A helical protein surface that mixes aliphatic, aromatic and charged side chains poses a chemical problem: a binder must cover the nonpolar groups without stranding the charges away from water. Such a site, on a bacterial DUF86 domain-containing protein, was addressed here with an antibody Fv. All structures came from modelling, and effects on binding were predicted from those models rather than measured.

Target sequence: MAKVNIDVIRQISGDINYALAKLEKISHLHEDEFLHSEEKIDSAKYNLIVVIEGSIDICNHIVSRMGGRAPQDYADCFEVLRELSIFSSEFIDKLKSMAKFRNLIVHRYWKVDNKKVFAIINNNIADIKEYLQGIDQYLSKNIYHFT

Starting Fv: VH: DVQLQESGPSLVKPSQTLSLTCSVTGDSDPDGYSSWIRKFPGNRLEYMGYVSILDRTKYNPSLKSRISITRDTSKNQYYLDLNSVTTEDTATYYCANIQHPYWGQGTLVTVSA VL: DIVLTQSPATLSVTPGNSVSLSCRASQSVDDQVHWYQQKSHESPRLLIKYATKQSSGIPSRFRGRGRGTRFRLSINSVETEDFGMYFCQQGSELLVTFGGGTKLEIK

In silico complex, binder last:
Amino acid sequence: MAKVNIDVIRQISGDINYALAKLEKISHLHEDEFLHSEEKIDSAKYNLIVVIEGSIDICNHIVSRMGGRAPQDYADCFEVLRELSIFSSEFIDKLKSMAKFRNLIVHRYWKVDNKKVFAIINNNIADIKEYLQGIDQYLSKNIYHFT
Amino acid sequence: DVQLQESGPSLVKPSQTLSLTCSVTGDSDPDGYSSWIRKFPGNRLEYMGYVSILDRTKYNPSLKSRISITRDTSKNQYYLDLNSVTTEDTATYYCANIQHPYWGQGTLVTVSA
Amino acid sequence: DIVLTQSPATLSVTPGNSVSLSCRASQSVDDQVHWYQQKSHESPRLLIKYATKQSSGIPSRFRGRGRGTRFRLSINSVETEDFGMYFCQQGSELLVTFGGGTKLEIK
Repeated sequence: MAKVNIDVIRQISGDINYALAKLEKISHLHEDEFLHSEEKIDSAKYNLIVVIEGSIDICNHIVSRMGGRAPQDYADCFEVLRELSIFSSEFIDKLKSMAKFRNLIVHRYWKVDNKKVFAIINNNIADIKEYLQGIDQYLSKNIYHFT
Repeated sequence: DVQLQESGPSLVKPSQTLSLTCSVTGDSDPDGYSSWIRKFPGNRLEYMGYVSILDRTKYNPSLKSRISITRDTSKNQYYLDLNSVTTEDTATYYCANIQHPYWGQGTLVTVSA
Repeated sequence: DIVLTQSPATLSVTPGNSVSLSCRASQSVDDQVHWYQQKSHESPRLLIKYATKQSSGIPSRFRGRGRGTRFRLSINSVETEDFGMYFCQQGSELLVTFGGGTKLEIK
């Protein structure tokens, strides 16, 4: 754990939380109001990218310094967290699905179903909050413990 | 080894804010659950709360709206602010990382008019 | 909130005799109970971790037992240096709680 740069993780976590706050505000709109606002749609897509990429960046930072196996691709870092027993297999599957959705936004921006974007900000950004809490708990426990 | 040292006033007037600093020194000092604990004159210990490594906080419900625990990593310090104190807040205050554990030496704070 | 109830509040003992201190949790904490000793003007000292494991440097006369909701600290052949306060602490939740303490004093 001494190899993990906590300040880097704090900075990324702060950026994620800032983006999550914007997504939460958008989630309070009625769906048709969201779907008819190009500005809100673009904000949602951008902030989802920030949130998901930030989560992957934290994961890769931890995994690369833990001495476990190297991730095979962009989303594989979440699977390494499962192997370290930090999160359940079910929760890891949710995170990997979010990474796939981020890839869709990045590569097919204009073809993404905006109803699905709205559904994700209403139903699945809580998973990112749970992720950050789990990372915090893991780091906090593994830095201090009875010797 | 890690060492924790409390500093701050020994006397605070009722209704004021009690502010204490915990200075952390030693080898590697990653910020775990940085905590404040107090011992009342009757030898009862009360865990007041913590700030986690990613700056999340959790506080004893008995203190919830009066307490704030914060950190300044550039100074290797974390802090206790306890608002609206009364004489019932007179206690010896310890900073601690309870999971290791590491305890400070404690500082007596008296709340008196 | 997990409440830890320690008994007795005060225990008077003649050095050389053995004692047993009780700690009861309001809900199961598995083995997540730790025992501290605190003498006057000192910081708490960890004696027993995870209900049964002696902390480094702690004499073998201190023994812990229990699991779930009921825990005991035994001190065989109490020595004069053992007098002071004893606290149990639960570590099952991140917001830890302490028992009310048992004062061990000379009879």

Residues were numbered sequentially along each chain. Each mutant was built from and compared with the reference, the best design up to that point.

## Mutant 1: VH S52H

VH Ser52, in CDR-H2, hydrogen-bonded to target Asp136. Owing to S52H, the complex was predicted to weaken greatly. No reliable binding mode emerged, suggesting that an imidazole ring was too bulky this close to the target helix.

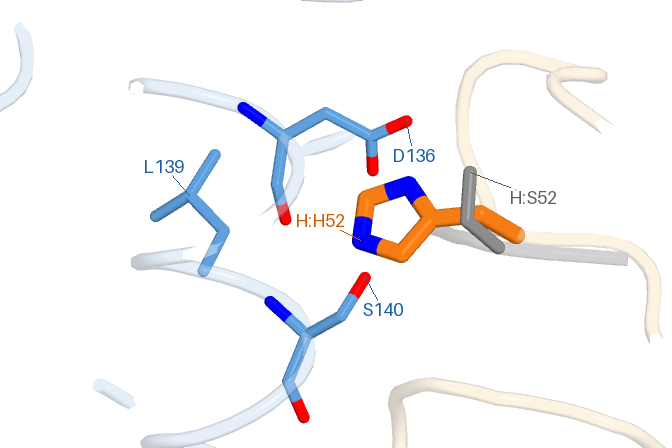
VH S52H overlaid on the reference pose near target Asp136, Leu139 and Ser140, with the old side chain gray, the new one orange and target residues blue. The close-ups each come from a single predicted structure, whose polar contacts are dashed; some don't hold up in repeat predictions, and the text doesn't count them.

## Mutant 2: VH R56F

VH Arg56, in CDR-H2, lay against target Leu132, Gln133 and Asp136 and formed a salt bridge with the aspartate. Following R56F, the Fv was predicted to bind more strongly, and it became the reference. Phenylalanine covered the same residues without the salt bridge, while VH Ile53 lost its hydrogen bond to target Ser140 and its contact with Ile143. Nonpolar burial beside Leu132 probably outweighed an ion pair that had to compete with water.

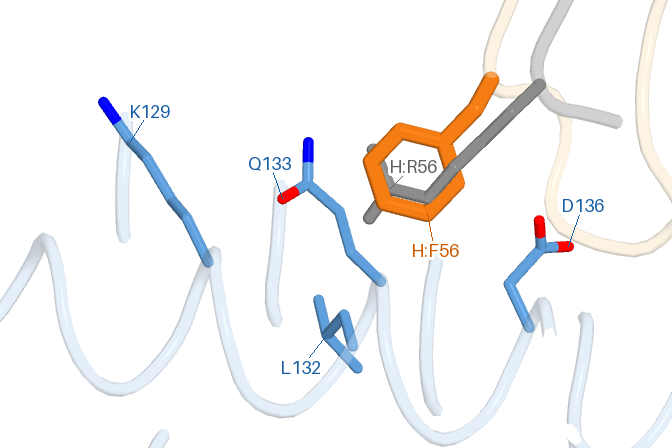
VH R56F with target Lys129, Leu132, Gln133 and Asp136.

## Mutant 3: VH L54F, VL L94E

VH Leu54, in CDR-H2, contacted target Ile9, Ile135 and Asp136, with a backbone hydrogen bond to the last. VL Leu94, in CDR-L3, had no consistent partner. The binder with L54F and L94E was expected to bind far less avidly than the reference. It could not be placed with confidence, and crowding by the ring could not be separated from the effect of the added charge.

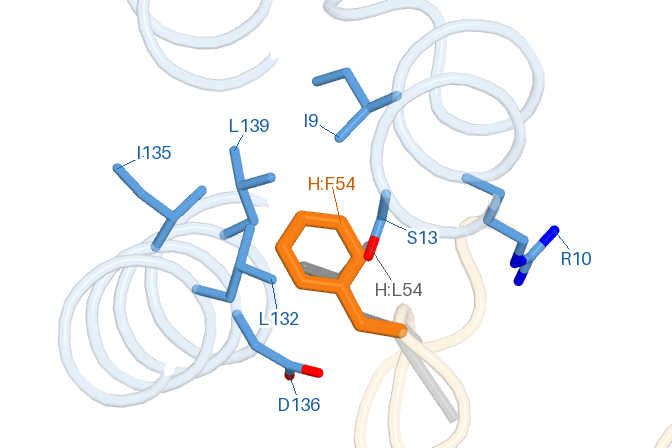
VH L54F among target Ile9, Arg10, Leu132, Ile135 and Asp136.

## Mutant 4: VH S52D, VL L94W

VH Ser52 still bonded to target Asp136, and VL Leu94 still lacked a steady contact. Owing to S52D and L94W, the modelled complex weakened severely. Its geometry was uncertain. A carboxylate beside Asp136 would be repelled, although the bulky tryptophan may also have contributed.

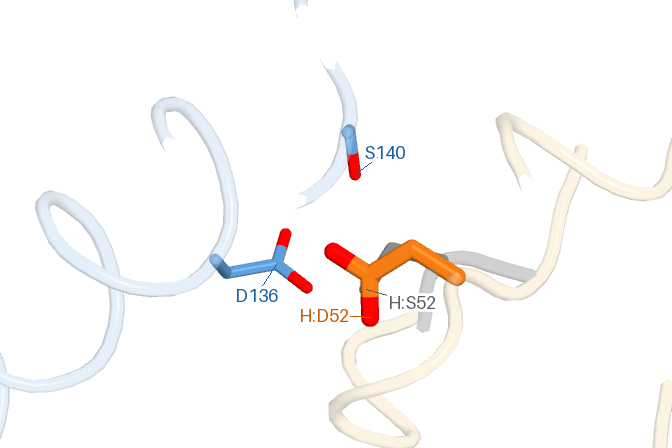
VH S52D overlaid on the reference pose beside target Asp136 and Ser140.

## Mutant 5: VH I53L

VH Ile53, in CDR-H2, touched target Ile6 and Leu139, and its backbone bonded to Arg10 and Asp136. Following I53L, the Fv was predicted to bind more weakly. Leucine kept the hydrogen bonds and the Leu139 contact but no longer reached Ile6. Moving the side-chain branch apparently loosened the fit in this setting.

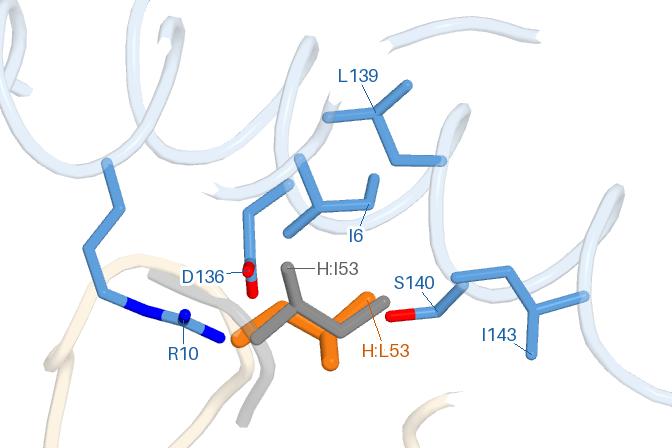
VH I53L with target Ile6, Arg10, Asp136 and Leu139.

## Mutant 6: VH S52G

S52G removed the VH hydroxyl that bonded to target Asp136. The binder with this substitution was expected to bind more avidly than the reference, and replaced it. Glycine only grazed target Asp136 and Ser140, but the backbone of VH Phe56 now bonded to Asp136, and VL Leu94 reached target Lys141. A contact between VH Thr73 and target Arg10 was lost. The extra room or flexibility probably let the loop settle better around the aspartate.

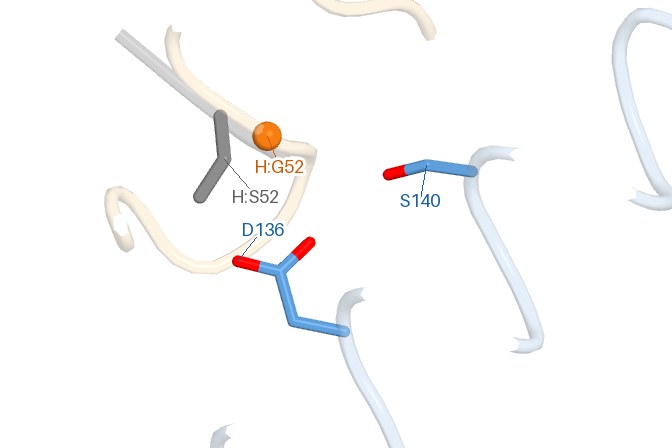
VH S52G beside target Asp136 and Ser140.

## Mutant 7: VH P30T, VH Q99P

VH Pro30, in CDR-H1, brushed target Arg10. VH Gln99, in CDR-H3, rested against target Tyr144 and shared a main-chain hydrogen bond with Phe146. Owing to P30T and Q99P, the complex was computed to weaken. Thr30 found no stable partner, and Pro99 kept the tyrosine contact but not the hydrogen bond. VH Tyr33 gained target Lys141, while VH Pro101 left Phe146. Proline, rigid and lacking an amide hydrogen, may have disturbed the backbone pairing, though this mutant did not separate the two substitutions.

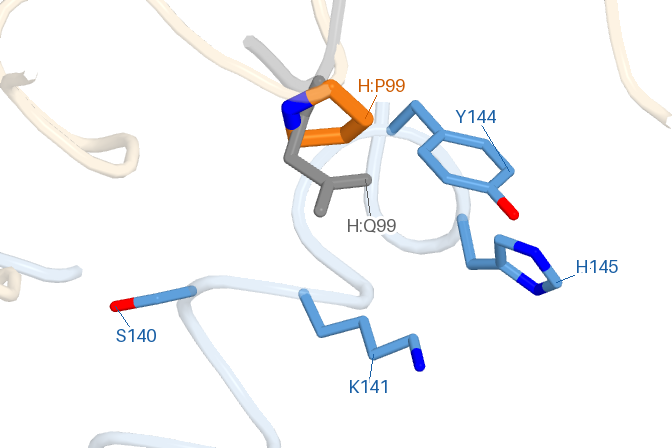
VH Q99P with target Ser140, Lys141, Tyr144 and His145.

## Mutant 8: VH L54F, VL H34N

VH Leu54 sat among target Ile9, Arg10, Ile135 and Asp136, and VL His34, in CDR-L1, contacted target Phe146. Following L54F and H34N, predicted binding was weaker. Phe54 kept the backbone bond to Asp136 and exchanged Arg10 for Ser13 and Leu132, while VH Tyr33 gained target Leu139 and Ile143. Asn34 made no lasting contact, and Phe146 also lost VH Pro101, VL Leu46 and VL Lys49. A ring could thus be accommodated at VH 54, and the cost may have lain in releasing Phe146, but neither substitution was isolated.

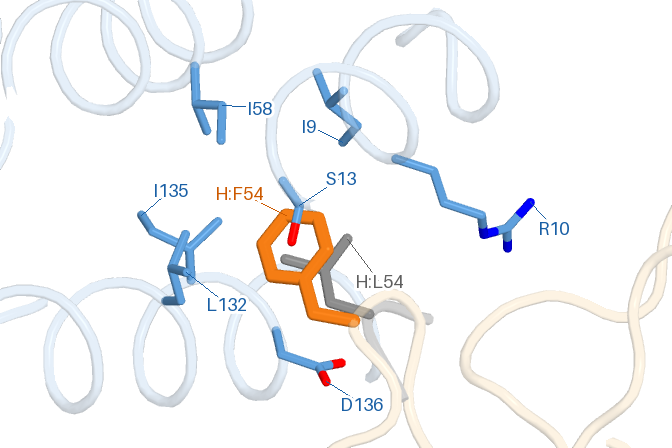
VH L54F with target Ile9, Ser13, Leu132, Ile135 and Asp136.

## Mutant 9: VH I53L

With Gly52 in place, VH Ile53 touched target Ile6, Leu139, Ser140 and Tyr144, and its backbone bonded to Arg10, Asp136 and Ser140. The binder with I53L was expected to bind less avidly than the reference. Everything persisted except the Tyr144 contact, again suggesting that leucine covered this patch less fully.

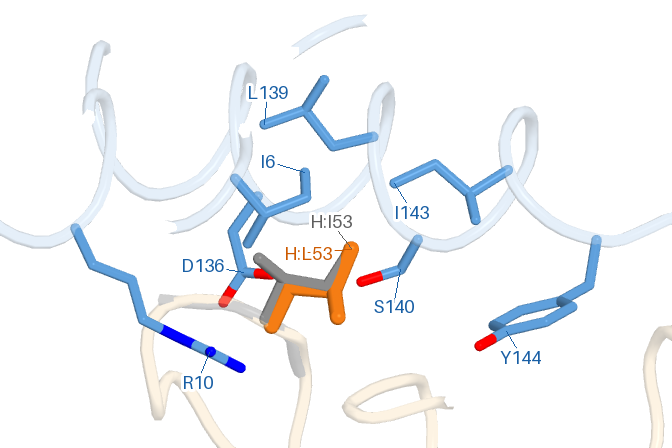
VH I53L with target Ile6, Leu139, Ser140 and Tyr144.

## Mutant 10: VL S92A, VL L94R

In CDR-L3, the backbone of VL Ser92 bonded to target Lys141, and VL Leu94 lay against Gln137 and Lys141. Owing to S92A and L94R, the complex weakened in the prediction. Ala92 retained the backbone bond. Arg94 hydrogen-bonded to Gln137 but left Lys141, and VL Lys49 lost its bond to the backbone of target Thr147. Repulsion between arginine and Lys141 was a plausible cause, although a role for S92A was not excluded.

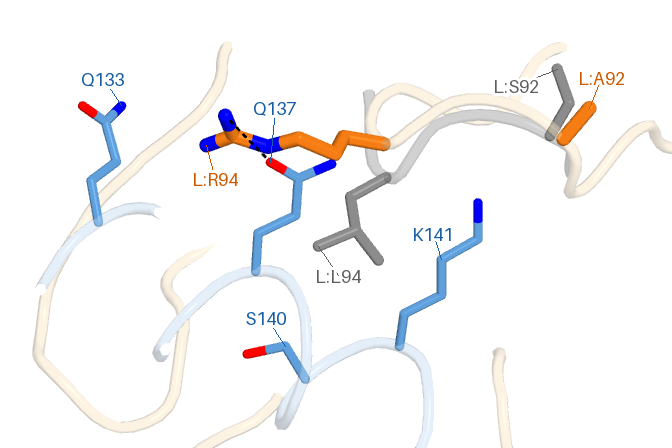
VL L94R and S92A with target Gln133, Gln137, Ser140 and Lys141.

## Mutant 11: VH Q99P

VH Gln99, which contacted target Tyr144 and paired with the Phe146 backbone, was now replaced alone. Following Q99P, the Fv was predicted to bind more weakly. Proline barely reached Tyr144 and lost the pairing, while VH Pro101 left Phe146 and VL Lys49 left target Thr147. VH His100 gained Tyr144 and VH Asp29 formed a salt bridge with target Lys3, but these apparently did not offset the looser hold on the target's C-terminus. Q99P alone could therefore account for the result of mutant 7.

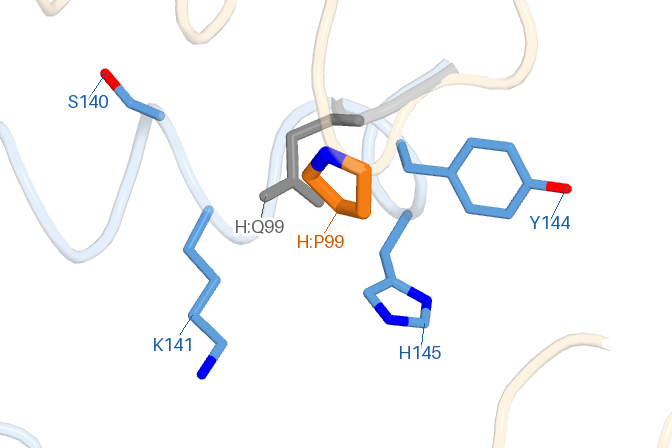
VH Q99P near target Lys141, Tyr144 and His145.

## Mutant 12: VH G32V, VH L54D

VH Gly32, in CDR-H1, lightly touched target Arg10 and Tyr144, while VH Leu54 occupied the patch around target Ile9 and Ile135. The binder with G32V and L54D was expected to bind far less avidly than the reference. No dependable complex was obtained. Burying a carboxylate among isoleucines and next to target Asp136 would be costly, and valine may also have strained CDR-H1.

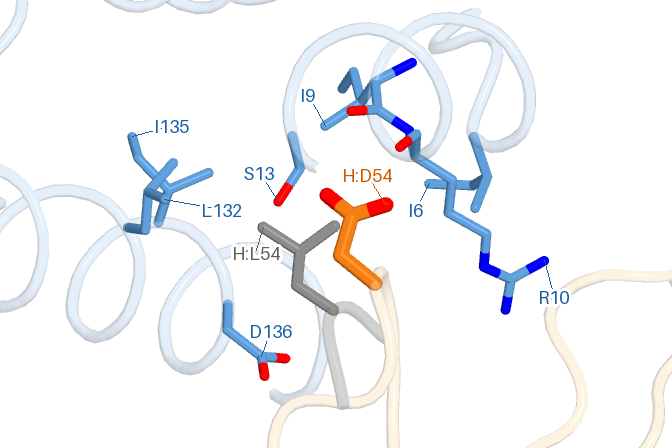
VH L54D overlaid on the reference pose among target Ile9, Arg10, Ile135 and Asp136.

## Mutant 13: VH G52N, VH Q99Y

VH Gly52 skimmed target Asp136 and Ser140, and VH Gln99 engaged target Tyr144 and Phe146. Owing to G52N and Q99Y, the complex was predicted to weaken sharply. The binding mode was unresolved. Asparagine probably refilled the space freed by glycine, though the tyrosine could also have been responsible.

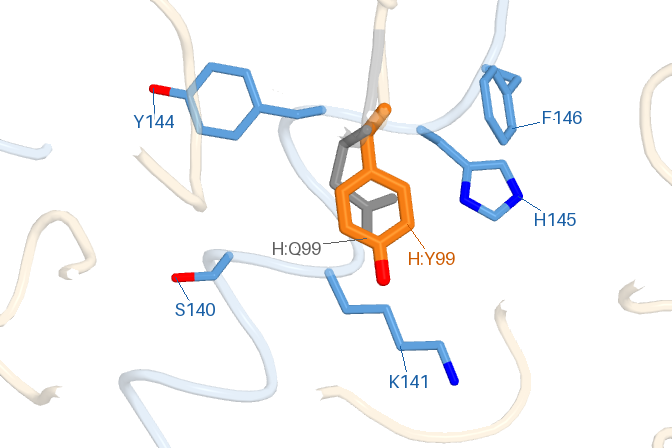
VH Q99Y overlaid on the reference pose near target Tyr144, His145 and Phe146.

## Mutant 14: VH Y50R, VH L54T

VH Tyr50, in CDR-H2, made marginal contact with target Gln137, and VH Leu54 covered target Ile9 and Ile135. Following Y50R and L54T, computed binding was much weaker. The Fv adopted no well-defined position. The shorter, more polar threonine would fill the hydrophobic patch poorly, but the effect of the arginine was not separable.

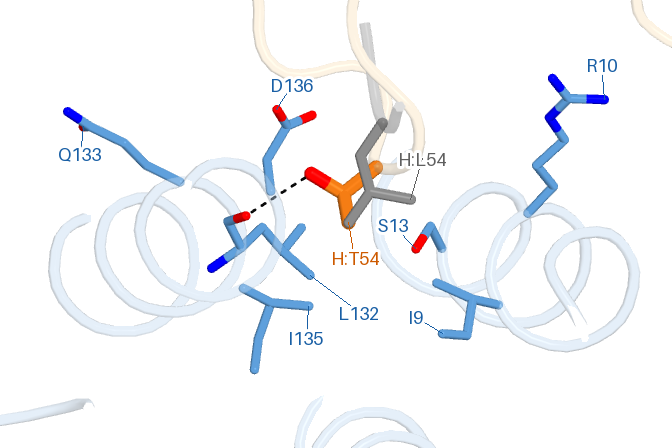
VH L54T with target Ile9, Arg10, Ile135 and Asp136.

## Mutant 15: VH G52Y, VL L94I

VH Gly52 lay just within reach of target Asp136 and Ser140, and VL Leu94 touched target Gln137 and Lys141. The binder with G52Y and L94I was expected to bind much less avidly than the reference. No credible arrangement was found. Tyrosine was the likelier cause, since every mutant with a residue larger than serine at VH 52 had behaved this way.

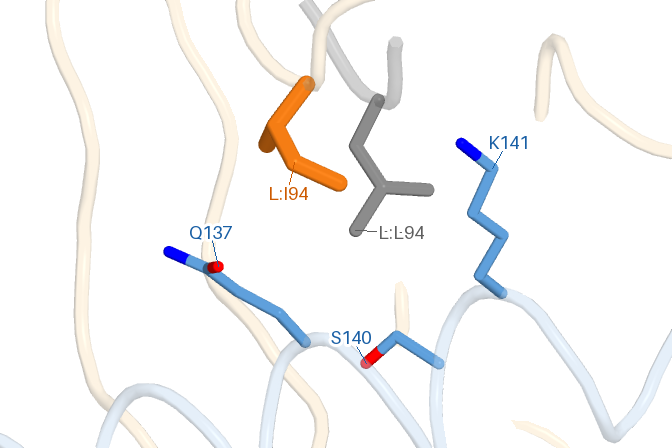
VL L94I with target Gln137, Ser140 and Lys141.

## Mutant 16: VH F56H, VL H34Y

VH Phe56 covered target Leu132, Gln133 and Asp136, bonding to the last through its backbone, and VL His34 contacted target Phe146. Owing to F56H and H34Y, the modelled complex weakened greatly. His56 kept those contacts, and both it and the backbone of VH Asp55 gained hydrogen bonding to Asp136. Tyr34 had no steady partner, and Phe146 again lost VH Pro101, VL Leu46 and VL Lys49. The added polar bonds apparently could not compensate for the release of Phe146, the less hydrophobic ring at VH 56, or both.

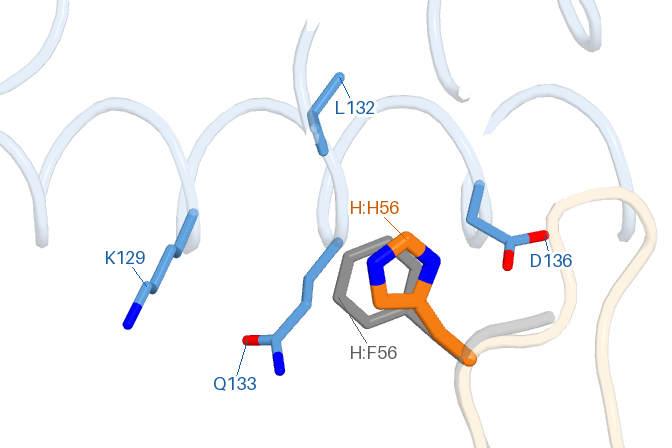
VH F56H with target Lys129, Leu132, Gln133 and Asp136.

## Mutant 17: VH I53L, VL L94I

VH Ile53 contacted target Ile6, Leu139, Ser140 and Tyr144, and VL Leu94 contacted target Gln137 and Lys141. Following I53L and L94I, the Fv was predicted to bind more strongly, and it became the reference. Leu53 kept Leu139, Ser140 and the backbone bonds to Arg10, Asp136 and Ser140, while Ile94 kept only Lys141. These reduced contacts did not explain the gain. Because I53L alone had been unfavorable on the same reference, the benefit probably came from L94I or from the combination.

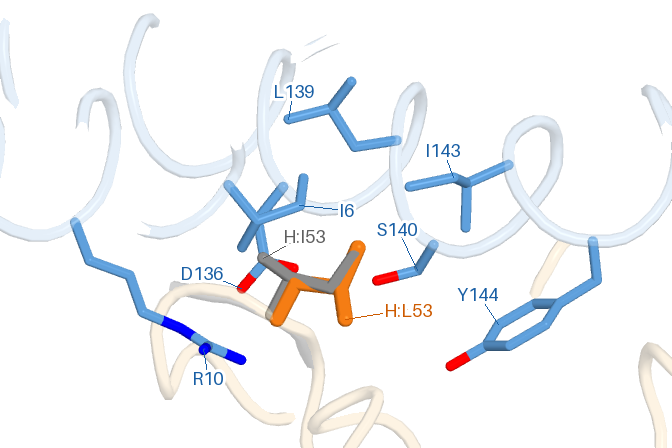
VH I53L with target Arg10, Asp136, Leu139 and Ser140.

## Resulting design and requirements of the site

Mutant 17 was the best design overall, carrying VH S52G, I53L and R56F together with VL L94I. It was predicted to bind far better than the starting Fv, although its modelled interface was only moderately certain.

Final Fv: VH: DVQLQESGPSLVKPSQTLSLTCSVTGDSDPDGYSSWIRKFPGNRLEYMGYVGLLDFTKYNPSLKSRISITRDTSKNQYYLDLNSVTTEDTATYYCANIQHPYWGQGTLVTVSA VL: DIVLTQSPATLSVTPGNSVSLSCRASQSVDDQVHWYQQKSHESPRLLIKYATKQSSGIPSRFRGRGRGTRFRLSINSVETEDFGMYFCQQGSEILVTFGGGTKLEIK

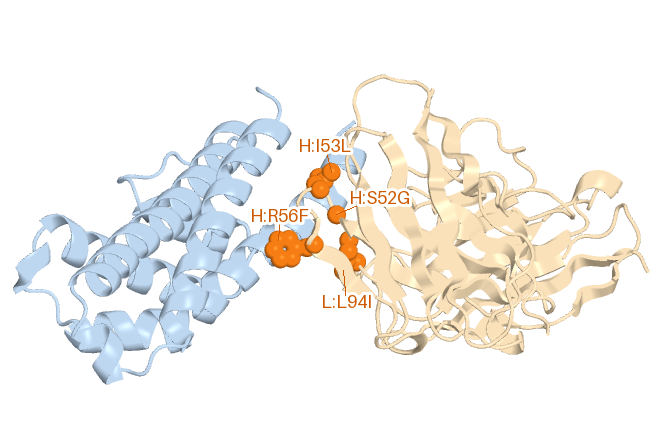
The whole final complex, with the target pale blue, the Fv pale orange and side chains that differ from the start shown as orange spheres.

The predictions favored a hydrophobic CDR-H2 whose backbone supplied the hydrogen bonds, chiefly to target Asp136. This meant glycine at VH 52, a branched aliphatic residue at VH 53 against target Leu139 and Ser140, leucine at VH 54 against Ile9 and Ile135, and phenylalanine at VH 56 over Leu132 and Gln133. At VH 53, isoleucine was preferred unless VL 94 was also changed to isoleucine. Further along the site, VH Tyr33, Asn97 and Gln99 covered target Tyr144, while the VL Ser92 backbone and aliphatic VL Ile94 held Lys141.

The predictions disfavored histidine at VH 52 and proline at VH 99. On the weaker evidence of paired substitutions, they also disfavored other residues larger than serine at VH 52, small polar or acidic residues at VH 54, charge at VL 94 and replacement of VL His34. Loss of packing around target Phe146 repeatedly accompanied weaker predicted binding, although the final model did not rely on that residue. Overall, the predictions favored close nonpolar fit and an uncrowded backbone over additional side-chain hydrogen bonds or salt bridges.